Scientist: The target is protein-arginine-phosphatase from Clostridiaceae: MKTILFVCTGNTCRSSMAESMMRKMLEEAGEKAKGIKVISAGTAAAKGQKASKHAIQVMQEKNIDLHGHRAAVLTEELVHQADLILTMTRNHKAQVLSMVPEAADKTFTLKEYAGRLGDDKEIIGEIEKLQGIIQKRKIEFYKKYEDEITQLRNQRKELMDRIRGIDDRIKELEHEMAKTVENEQREVIYLQDKLPSVDIMDPFGQPTWVYRECAKEIEEALKIIVRKITEN

The starting minibinder is: WYRRYLFMTWDDFFDLLDDFRDNFGLDFDFDRDDRDDFEYLDLDFDYEDDDDGRYSVRLYASPFGDDEVFVDIDIRPI

Predicted starting complex, target first:
């Protein structure tokens, strides 16, 4: 009978939650809601993806089982099938209208449809229609220059690979330079190990006992310093 | 199975990346703190789903203007 379509980007969070919550509310409404179908889709969805773990958790707190949700891709067919399209944001609305401009009469943001758009209704509608046209024209422009843009992307990738090769060669030369002093460095390390340590080593990323050892070293030094300061 | 050009908000883009990271098990180091230094992102990987089989996912993204991200997403069966 009537089909309501929720739209977001990935169809793994916002629109999946909206779908499941509305379905539950309609079931609780009984005969008033008979014949209403609720679906959802994403403008950049990967088909079959599960709802996000956070969305599943939040819905579970509301006694709604979202584990069975599988992401659907928004298509022109779904837009035409729906009697009402509820998007999570104005940008999602513009994306729907860039695909199917004729859907303007049945496409609203969730909050827009729930709220009352008194004196601003016509202005907001015109803004969103224009945003749809703008997105469509931007897409058409990219398609017109698709070959050149692809060539430029490839050229940029080639230059970045060259930069990486230059960096690799510099690192290779630094490694070779390290070899020329390897014996002397080894001897310095050996001799330094015979000296008392003057450093307090940074325990970051280490277990608690390393922090505890660090604190002991600091405490011992501070006892000496305080004695010096307070003795004359 | 589809290729689509999109202009999305930064929030929607980072949400998409979070979904990709979580759902595809990707280990790329790019988050909301990297926005100001962002030049482009070019992801290309295969994924195998128990029910939907194998498919490739390619996503290219770059800033567009002050407040948008251009996205070229291509998902195809293998």
């Amino acid at each position: 009978m009537k089909t309501i379509l929720f739209v977001c980007t990935g169809n793994t969070c916002r629109s999946s939650m909206a779908e499941s919550m509305m379905r539950k509310m309609l079931e609780e409404a009984g005969e008033k809601a008979k014949g209403i179908k609720v679906i959802s889709a994403g403008t950049a969805a990967a088909k079959g993806q599960k709802a996000s773990k956070h969305a599943i958790q939040v819905m579970q707190e509301k006694n709604i089982d979202l584990h069975g949700h599988r992401a659907a891709v928004l298509t022109e067919e779904l837009v035409h099938q729906a009697d009402l399209i509820l998007t999570m944001t104005r940008n999602h609305k513009a994306q729907v209208l860039s695909m199917v401009p004729e859907a303007a009469d049945k496409t609203f943001t969730l909050k827009e449809y729930a709220g009352r758009l008194g004196d601003d209704k016509e202005i907001i509608g015109e803004i969103e229609k224009l945003q749809g046209i703008i997105q469509k024209r931007k897409i058409e422009f990219y398609k017109k220059y698709e070959d050149e843009i692809t060539q430029l992307r490839n050229q940029r990738k080639e230059l970045m690979d060259r930069i990486r090769g230059i960096d690799d060669r510099i690192k290779e030369l630094e490694h070779e330079m390290a070899k020329t002093v390897e014996n002397e460095q080894r001897e310095v390390i050996y001799l330094q190990d015979k000296l008392p340590s003057v450093d307090i080593m940074d325990p970051f990323g280490q277990p608690t006992w390393v922090y505890r050892e660090c604190a002991k070293e600091i405490e011992e030094a501070l006892k000496i310093i305080v004695r010096k300061i307070t003795e004359n | 199975w589809y290729r689509r050009y999109l202009f999305m908000t930064w929030d929607d883009f980072f949400d998409l990346l979070d979904d990709f990271r979580d759902n595809f098990g990707l280990d790329f180091d790019f988050d909301r703190d990297d926005r100001d230094d962002f030049e482009y992102l070019d992801l290309d990987f295969d994924y195998e789903d128990d029910d939907d089989g194998r498919y490739s996912v390619r996503l290219y993204a770059s800033p567009f203007g002050d407040d948008e991200v251009f996205v070229d997403i291509d998902i195809r069966p293998i």

All structures and effects on binding discussed here are computed predictions, not laboratory measurements.

The first variant combines binder Asn23 to Lys with Tyr55 to Phe. Asn23, in the helix, rests against target Gln49, and Tyr55, in strand 3, hydrogen-bonds to it. Is predicted binding increased, decreased or unchanged?

Colleague: About unchanged, so the starting sequence remains the working design. Lys23 still touches Gln49, while Phe55 has no lasting contact. Binder Asp19 gains a backbone hydrogen bond with Gln49, which may offset the lost tyrosine bond.

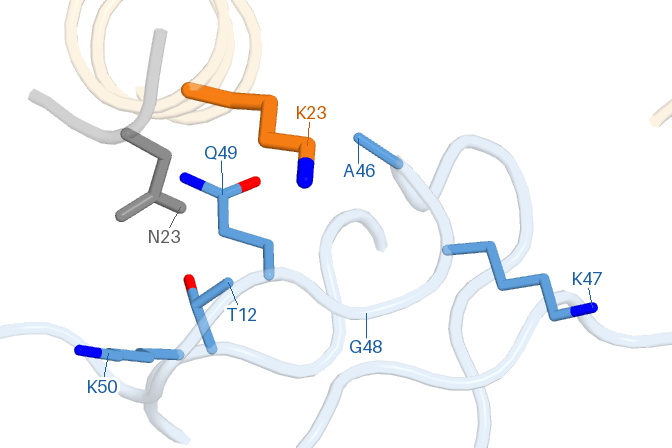
Binder Asn23 to Lys, with the old side chain gray, the new one orange, and target residues including Gln49 and Lys50 blue. In every panel, a dashed line is a polar contact in that particular model; the discussion ignores those that don't recur across predictions.

Scientist: Binder Asp19, in the helix, hydrogen-bonds to target Thr12. Is Asp19 to Asn a predicted improvement?

Colleague: No, it is neither better nor worse, and Asp19 stays. Asparagine bonds to both Thr12 and target Gln49, but binder Tyr55 loses its bond to Gln49. The negative charge appears dispensable here.

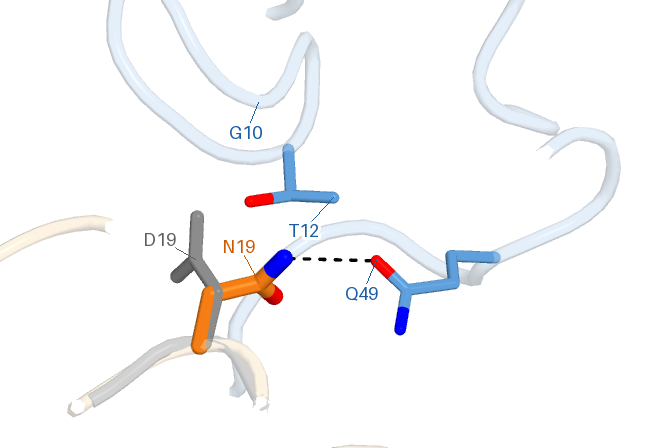
Binder Asp19 to Asn, with target Gly10, Thr12 and Gln49.

Scientist: In strand 4, binder Ile73 lies against target Ala44. Does Ile73 to Leu help or hurt?

Colleague: It helps predicted binding and enters the working design. Leucine still meets Ala44, and binder Tyr47 now reaches target Ala46 and Lys47, though some contacts go, including binder Asp15's salt bridge to target Arg14. Moving the side chain's branch point may let the surfaces settle together better.

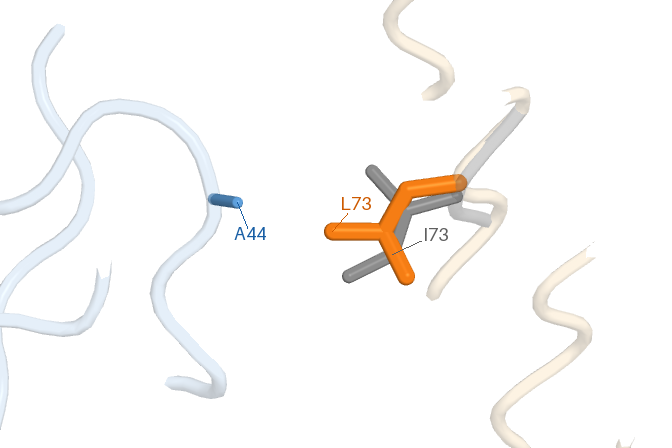
Binder Ile73 to Leu, with target Ala44.

Scientist: Binder Met8, in strand 1, touches target Thr9. How would you classify the effect of Met8 to Ile?

Colleague: Predicted binding decreases, so Met8 stays. Isoleucine only grazes target Asn91 and Gln95, and binder Leu16 also loses contact with Thr9. The shorter, branched side chain probably lacks methionine's reach.

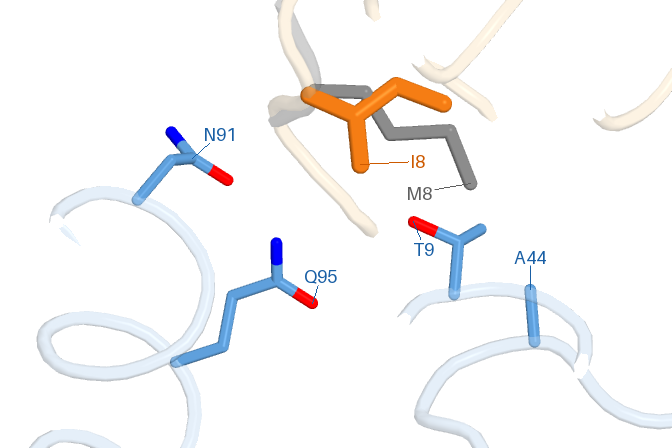
Binder Met8 to Ile, with target Thr9, Asn91 and Gln95.

Scientist: From the helix, binder Phe24 contacts target Ala46 and Gln49. Does Phe24 to Thr improve things?

Colleague: No, modelled binding is much the same, and the mutation is dropped. Threonine makes no stable contact, but binder Phe20 comes against Ala46, perhaps standing in for the missing ring.

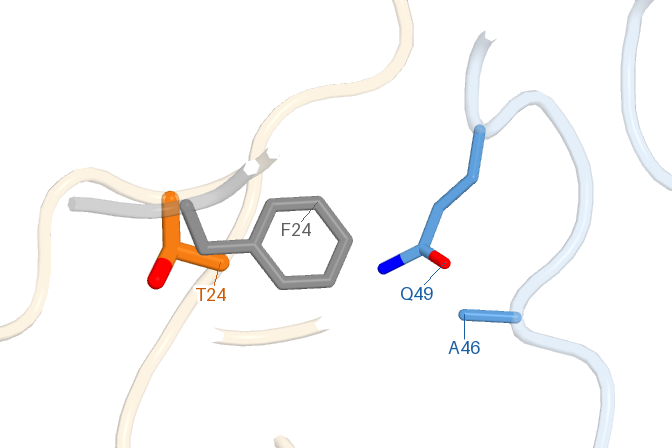
Binder Phe24 to Thr, with target Ala46 and Gln49.

Scientist: Binder Asp12, also helical, forms a salt bridge with target Arg14 and a hydrogen bond with target His92. Does Asp12 to Leu help or hurt?

Colleague: It hurts predicted binding severely, so Asp12 stays. The binder can no longer be placed with confidence, leaving its contacts unknown. Leucine can neither pair with a charge nor hydrogen-bond through its side chain, so an anchor is probably lost.

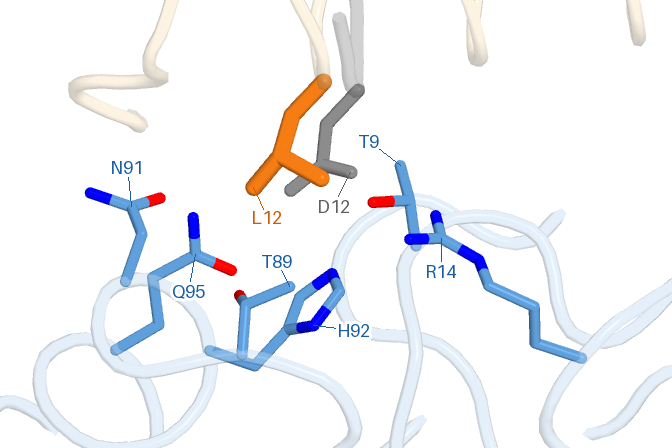
Binder Asp12 to Leu, with target residues including Arg14 and His92.

Scientist: In the working design, Asn23 touches target Gln49 and bonds to the backbone of target Lys50. Does Asn23 to Gln increase binding, decrease it or leave it unchanged?

Colleague: It decreases computed binding and is set aside. Glutamine keeps both contacts, but binder Asp19 loses its backbone bond with Gln49, and binder Tyr47 leaves target Ala46 and Lys47. Holding the same hydrogen bond with a longer side chain may displace its neighbours.

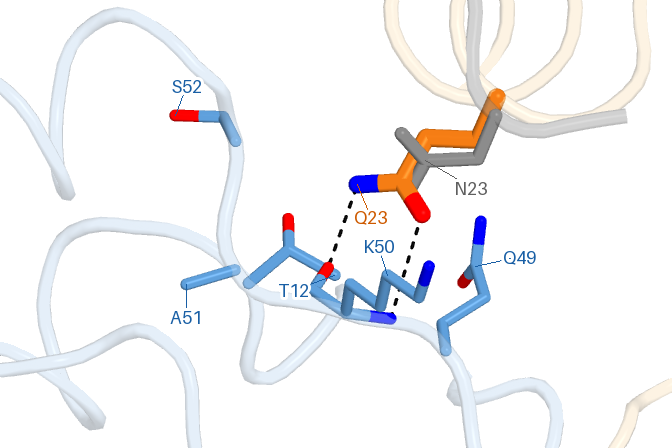
Binder Asn23 to Gln, with target Gln49, Lys50, Ala51 and Ser52.

Scientist: This variant pairs binder Trp10 to Phe with Asp49 to Thr. Trp10, in the helix, has no persistent target contact, and Asp49, in strand 2, just brushes target Lys47 and Gly48. Is it an improvement?

Colleague: Yes, a predicted improvement, and both mutations carry forward. Binder Thr49 settles against Gly48, while Phe10 still makes no steady contact. Threonine suits strands, which may matter more than the salt bridge lost between binder Asp52 and target Lys47, but neither mutation can be credited alone.

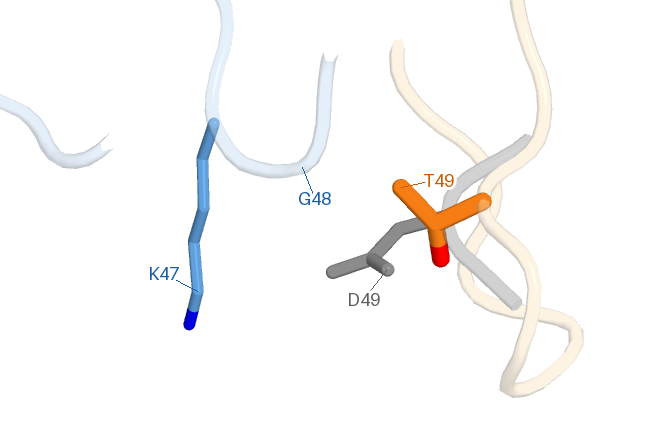
Binder Asp49 to Thr, with target Lys47 and Gly48.

Scientist: Binder Gly53, in strand 3, has no regular contact with the target. Does Gly53 to Glu help or hurt?

Colleague: It helps in the prediction and is kept. Glutamate only skims target Lys47, so contacts hardly explain the gain. A less flexible backbone or loose attraction to the lysine might contribute.

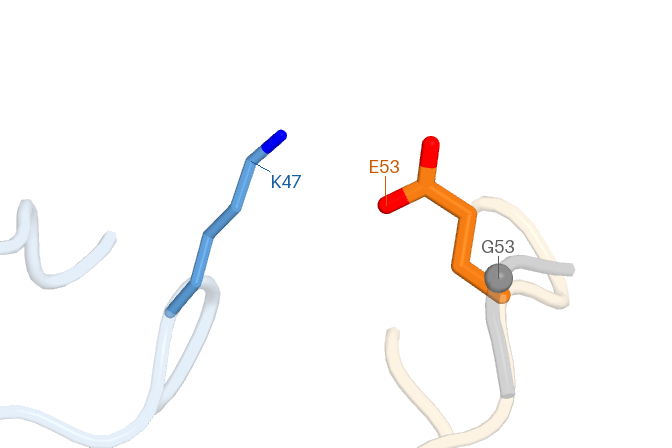
Binder Gly53 to Glu, with target Lys47.

Scientist: Binder Phe20, in the helix, now sits against target Ala46 and Gln49. With Phe20 to Trp, is binding increased, decreased or unchanged?

Colleague: Predicted binding increases, and Trp20 joins the working design. Its contact becomes a hydrogen bond to Gln49, and binder Asp19 trades its backbone bond with that residue for a side-chain bond. The likely advantage is tryptophan's ring NH, a donor that phenylalanine lacks.

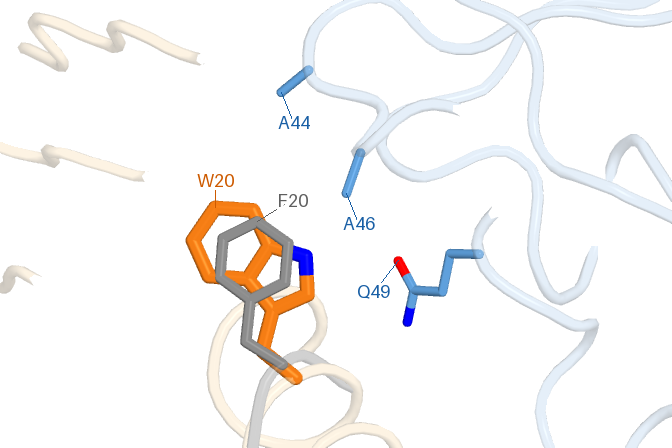
Binder Phe20 to Trp, with target Ala44, Ala46 and Gln49.

Scientist: In strand 1, binder Arg4 hydrogen-bonds to the backbone of target Thr43 and Leu74. Is Arg4 to Gln an improvement?

Colleague: No, a predicted regression, so Arg4 remains. Glutamine scarcely reaches target Thr43 and Val73. Binder Tyr2 also loses its hold on target Ala45 and Val73, as does binder Leu6 on Thr43. Arginine's length and multiple donors seem to secure this whole stretch.

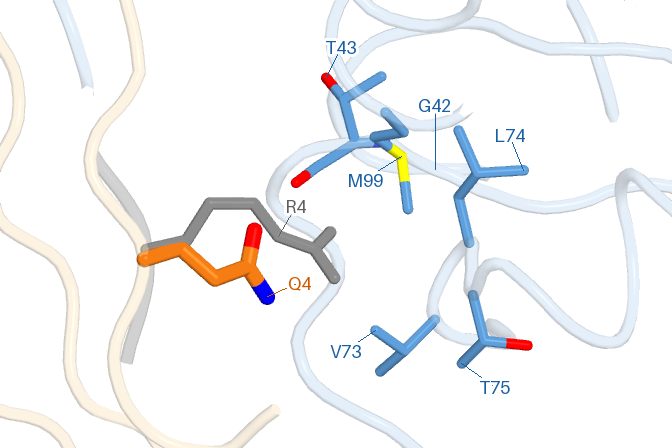
Binder Arg4 to Gln, with target Thr43, Val73 and Leu74.

Scientist: Further along that strand, binder Phe7 nestles against target Lys138, Ile139 and Tyr142, with backbone bonds to target Asn91 and Gln95. Does Phe7 to Tyr help or hurt?

Colleague: Neither, as modelled, and Phe7 stays. Tyrosine keeps those bonds and adds one to target Gln135, but loses the Tyr142 contact. The extra hydroxyl seems tolerated without net benefit.

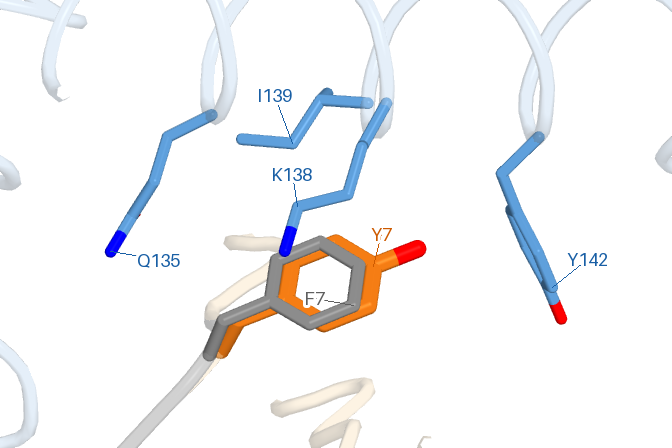
Binder Phe7 to Tyr, with target Gln135, Lys138, Ile139 and Tyr142.

Scientist: On the same strand, binder Tyr5 lies against target Ile139, Tyr142 and Lys143 and hydrogen-bonds to target Glu146. How would you classify Tyr5 to Phe?

Colleague: Expected binding is essentially unchanged, so Tyr5 remains. Phenylalanine touches the same residues without the hydrogen bond, suggesting that the ring matters more than the hydroxyl.

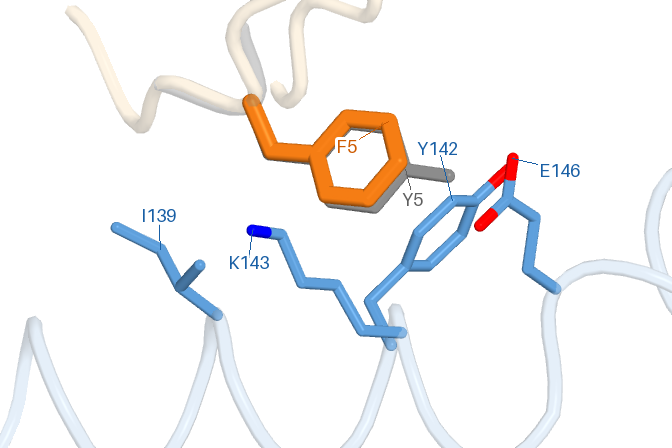
Binder Tyr5 to Phe, with target Ile139, Tyr142, Lys143 and Glu146.

Scientist: Binder Tyr60, in strand 3, leans on target Arg153 and hydrogen-bonds to target Arg156. Does Tyr60 to Glu represent an improvement?

Colleague: No, computed binding regresses, and Tyr60 is retained. Glu60 lies near the similarly charged target Glu146, which loses its salt bridge to binder Arg3 and its bond to binder Tyr5. Repulsion and the missing ring probably outweigh gains such as a salt bridge from binder Glu39 to Arg156.

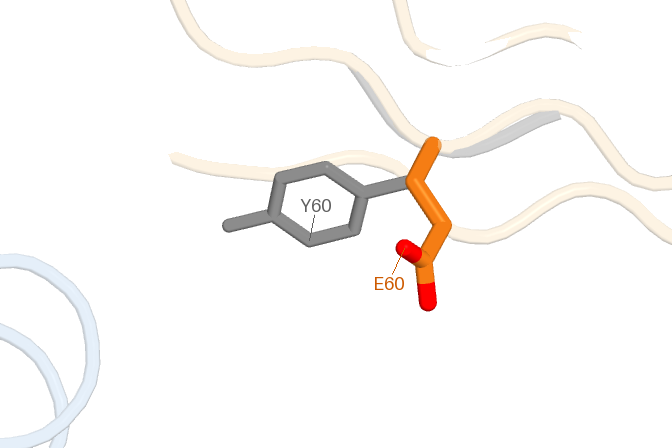
Binder Tyr60 to Glu, with the old binder overlaid on the new pose.

Scientist: Back at binder Asp12, the partner of target Arg14 and His92, does Asp12 to Gln help or hurt?

Colleague: It hurts predicted binding and is discarded. Glutamine bonds to target Thr89 and touches target Asn91 instead of the original partners. Together with the leucine result, this suggests that polarity alone cannot replace the short, charged side chain.

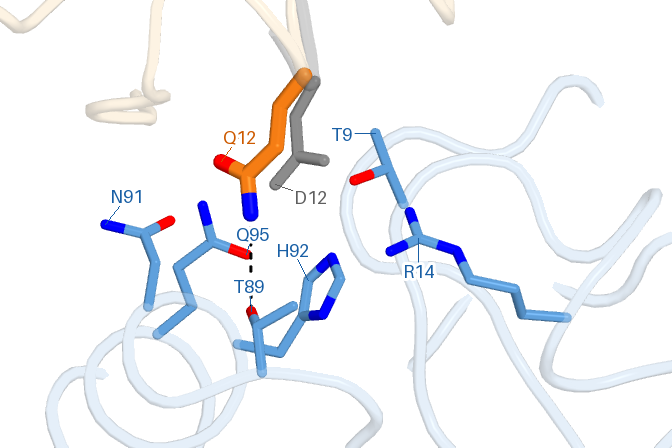
Binder Asp12 to Gln, with target Arg14, Thr89, Asn91 and His92.

Scientist: In a loop, binder Asp50 forms a salt bridge with target Arg70. Does Asp50 to Ile raise binding, lower it or leave it unchanged?

Colleague: Predicted binding is about unchanged, and Asp50 stays. Isoleucine rests against Arg70, while binder Trp20 loses its bond to target Gln49. Nonpolar contact may make up for the lost polar interactions.

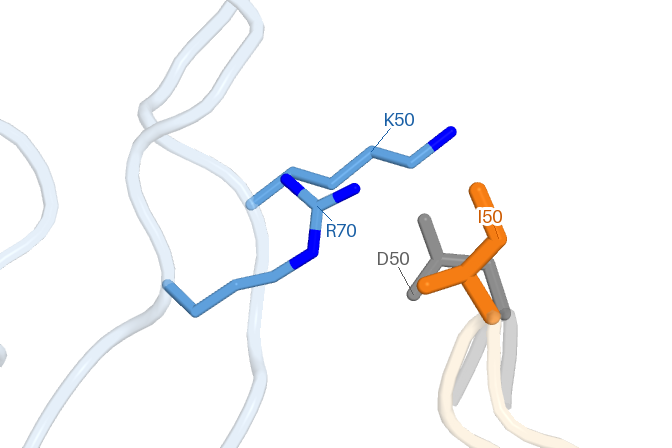
Binder Asp50 to Ile, with target Lys50 and Arg70.

Scientist: Which design is best overall?

Colleague: The one carrying Ile73 to Leu, Trp10 to Phe, Asp49 to Thr, Gly53 to Glu and Phe20 to Trp. It is predicted to bind far better than the start, with a confidently modelled interface.

Its sequence is: WYRRYLFMTFDDFFDLLDDWRDNFGLDFDFDRDDRDDFEYLDLDFDYETDDDERYSVRLYASPFGDDEVFVDLDIRPI

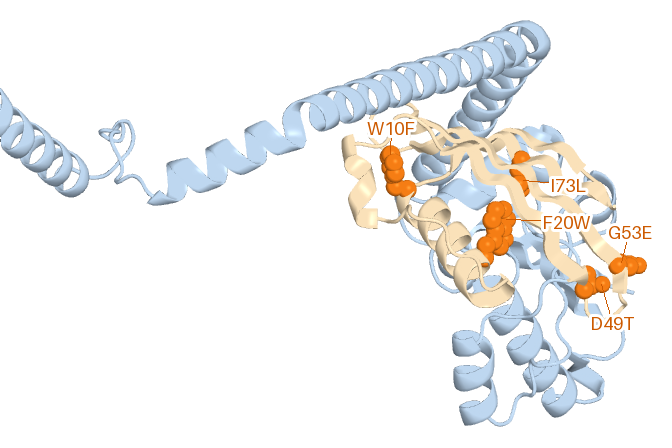
The whole final complex, with the target pale blue, the binder pale orange and side chains that differ from the start as orange spheres.

Scientist: What does this target want from a binder?

Colleague: The predictions favor an aspartate at binder position 12 for target Arg14 and His92, and a long hydrogen-bond donor, Arg4, for the backbone of target Thr43 and Leu74. They also favor flexible binder Met8 against target Thr9, and aromatic binder Tyr60 beside target Arg153 and Arg156. At binder positions 5 and 7, either phenylalanine or tyrosine suits the target helix around Ile139.

Along the target loop from Ala44 to Lys50, they favor leucine at binder position 73 and a hydrogen-bonding ring, tryptophan, at 20. Binder Glu53 and the combination of Phe10 and Thr49 also help, for less certain reasons. Binder positions 19, 24 and 50 tolerate the substitutions tried.

They argue against replacing the binder's Asp12 with a neutral residue, shortening Arg4 or Met8, putting glutamine at 23, or placing an acid at 60, close to target Glu146.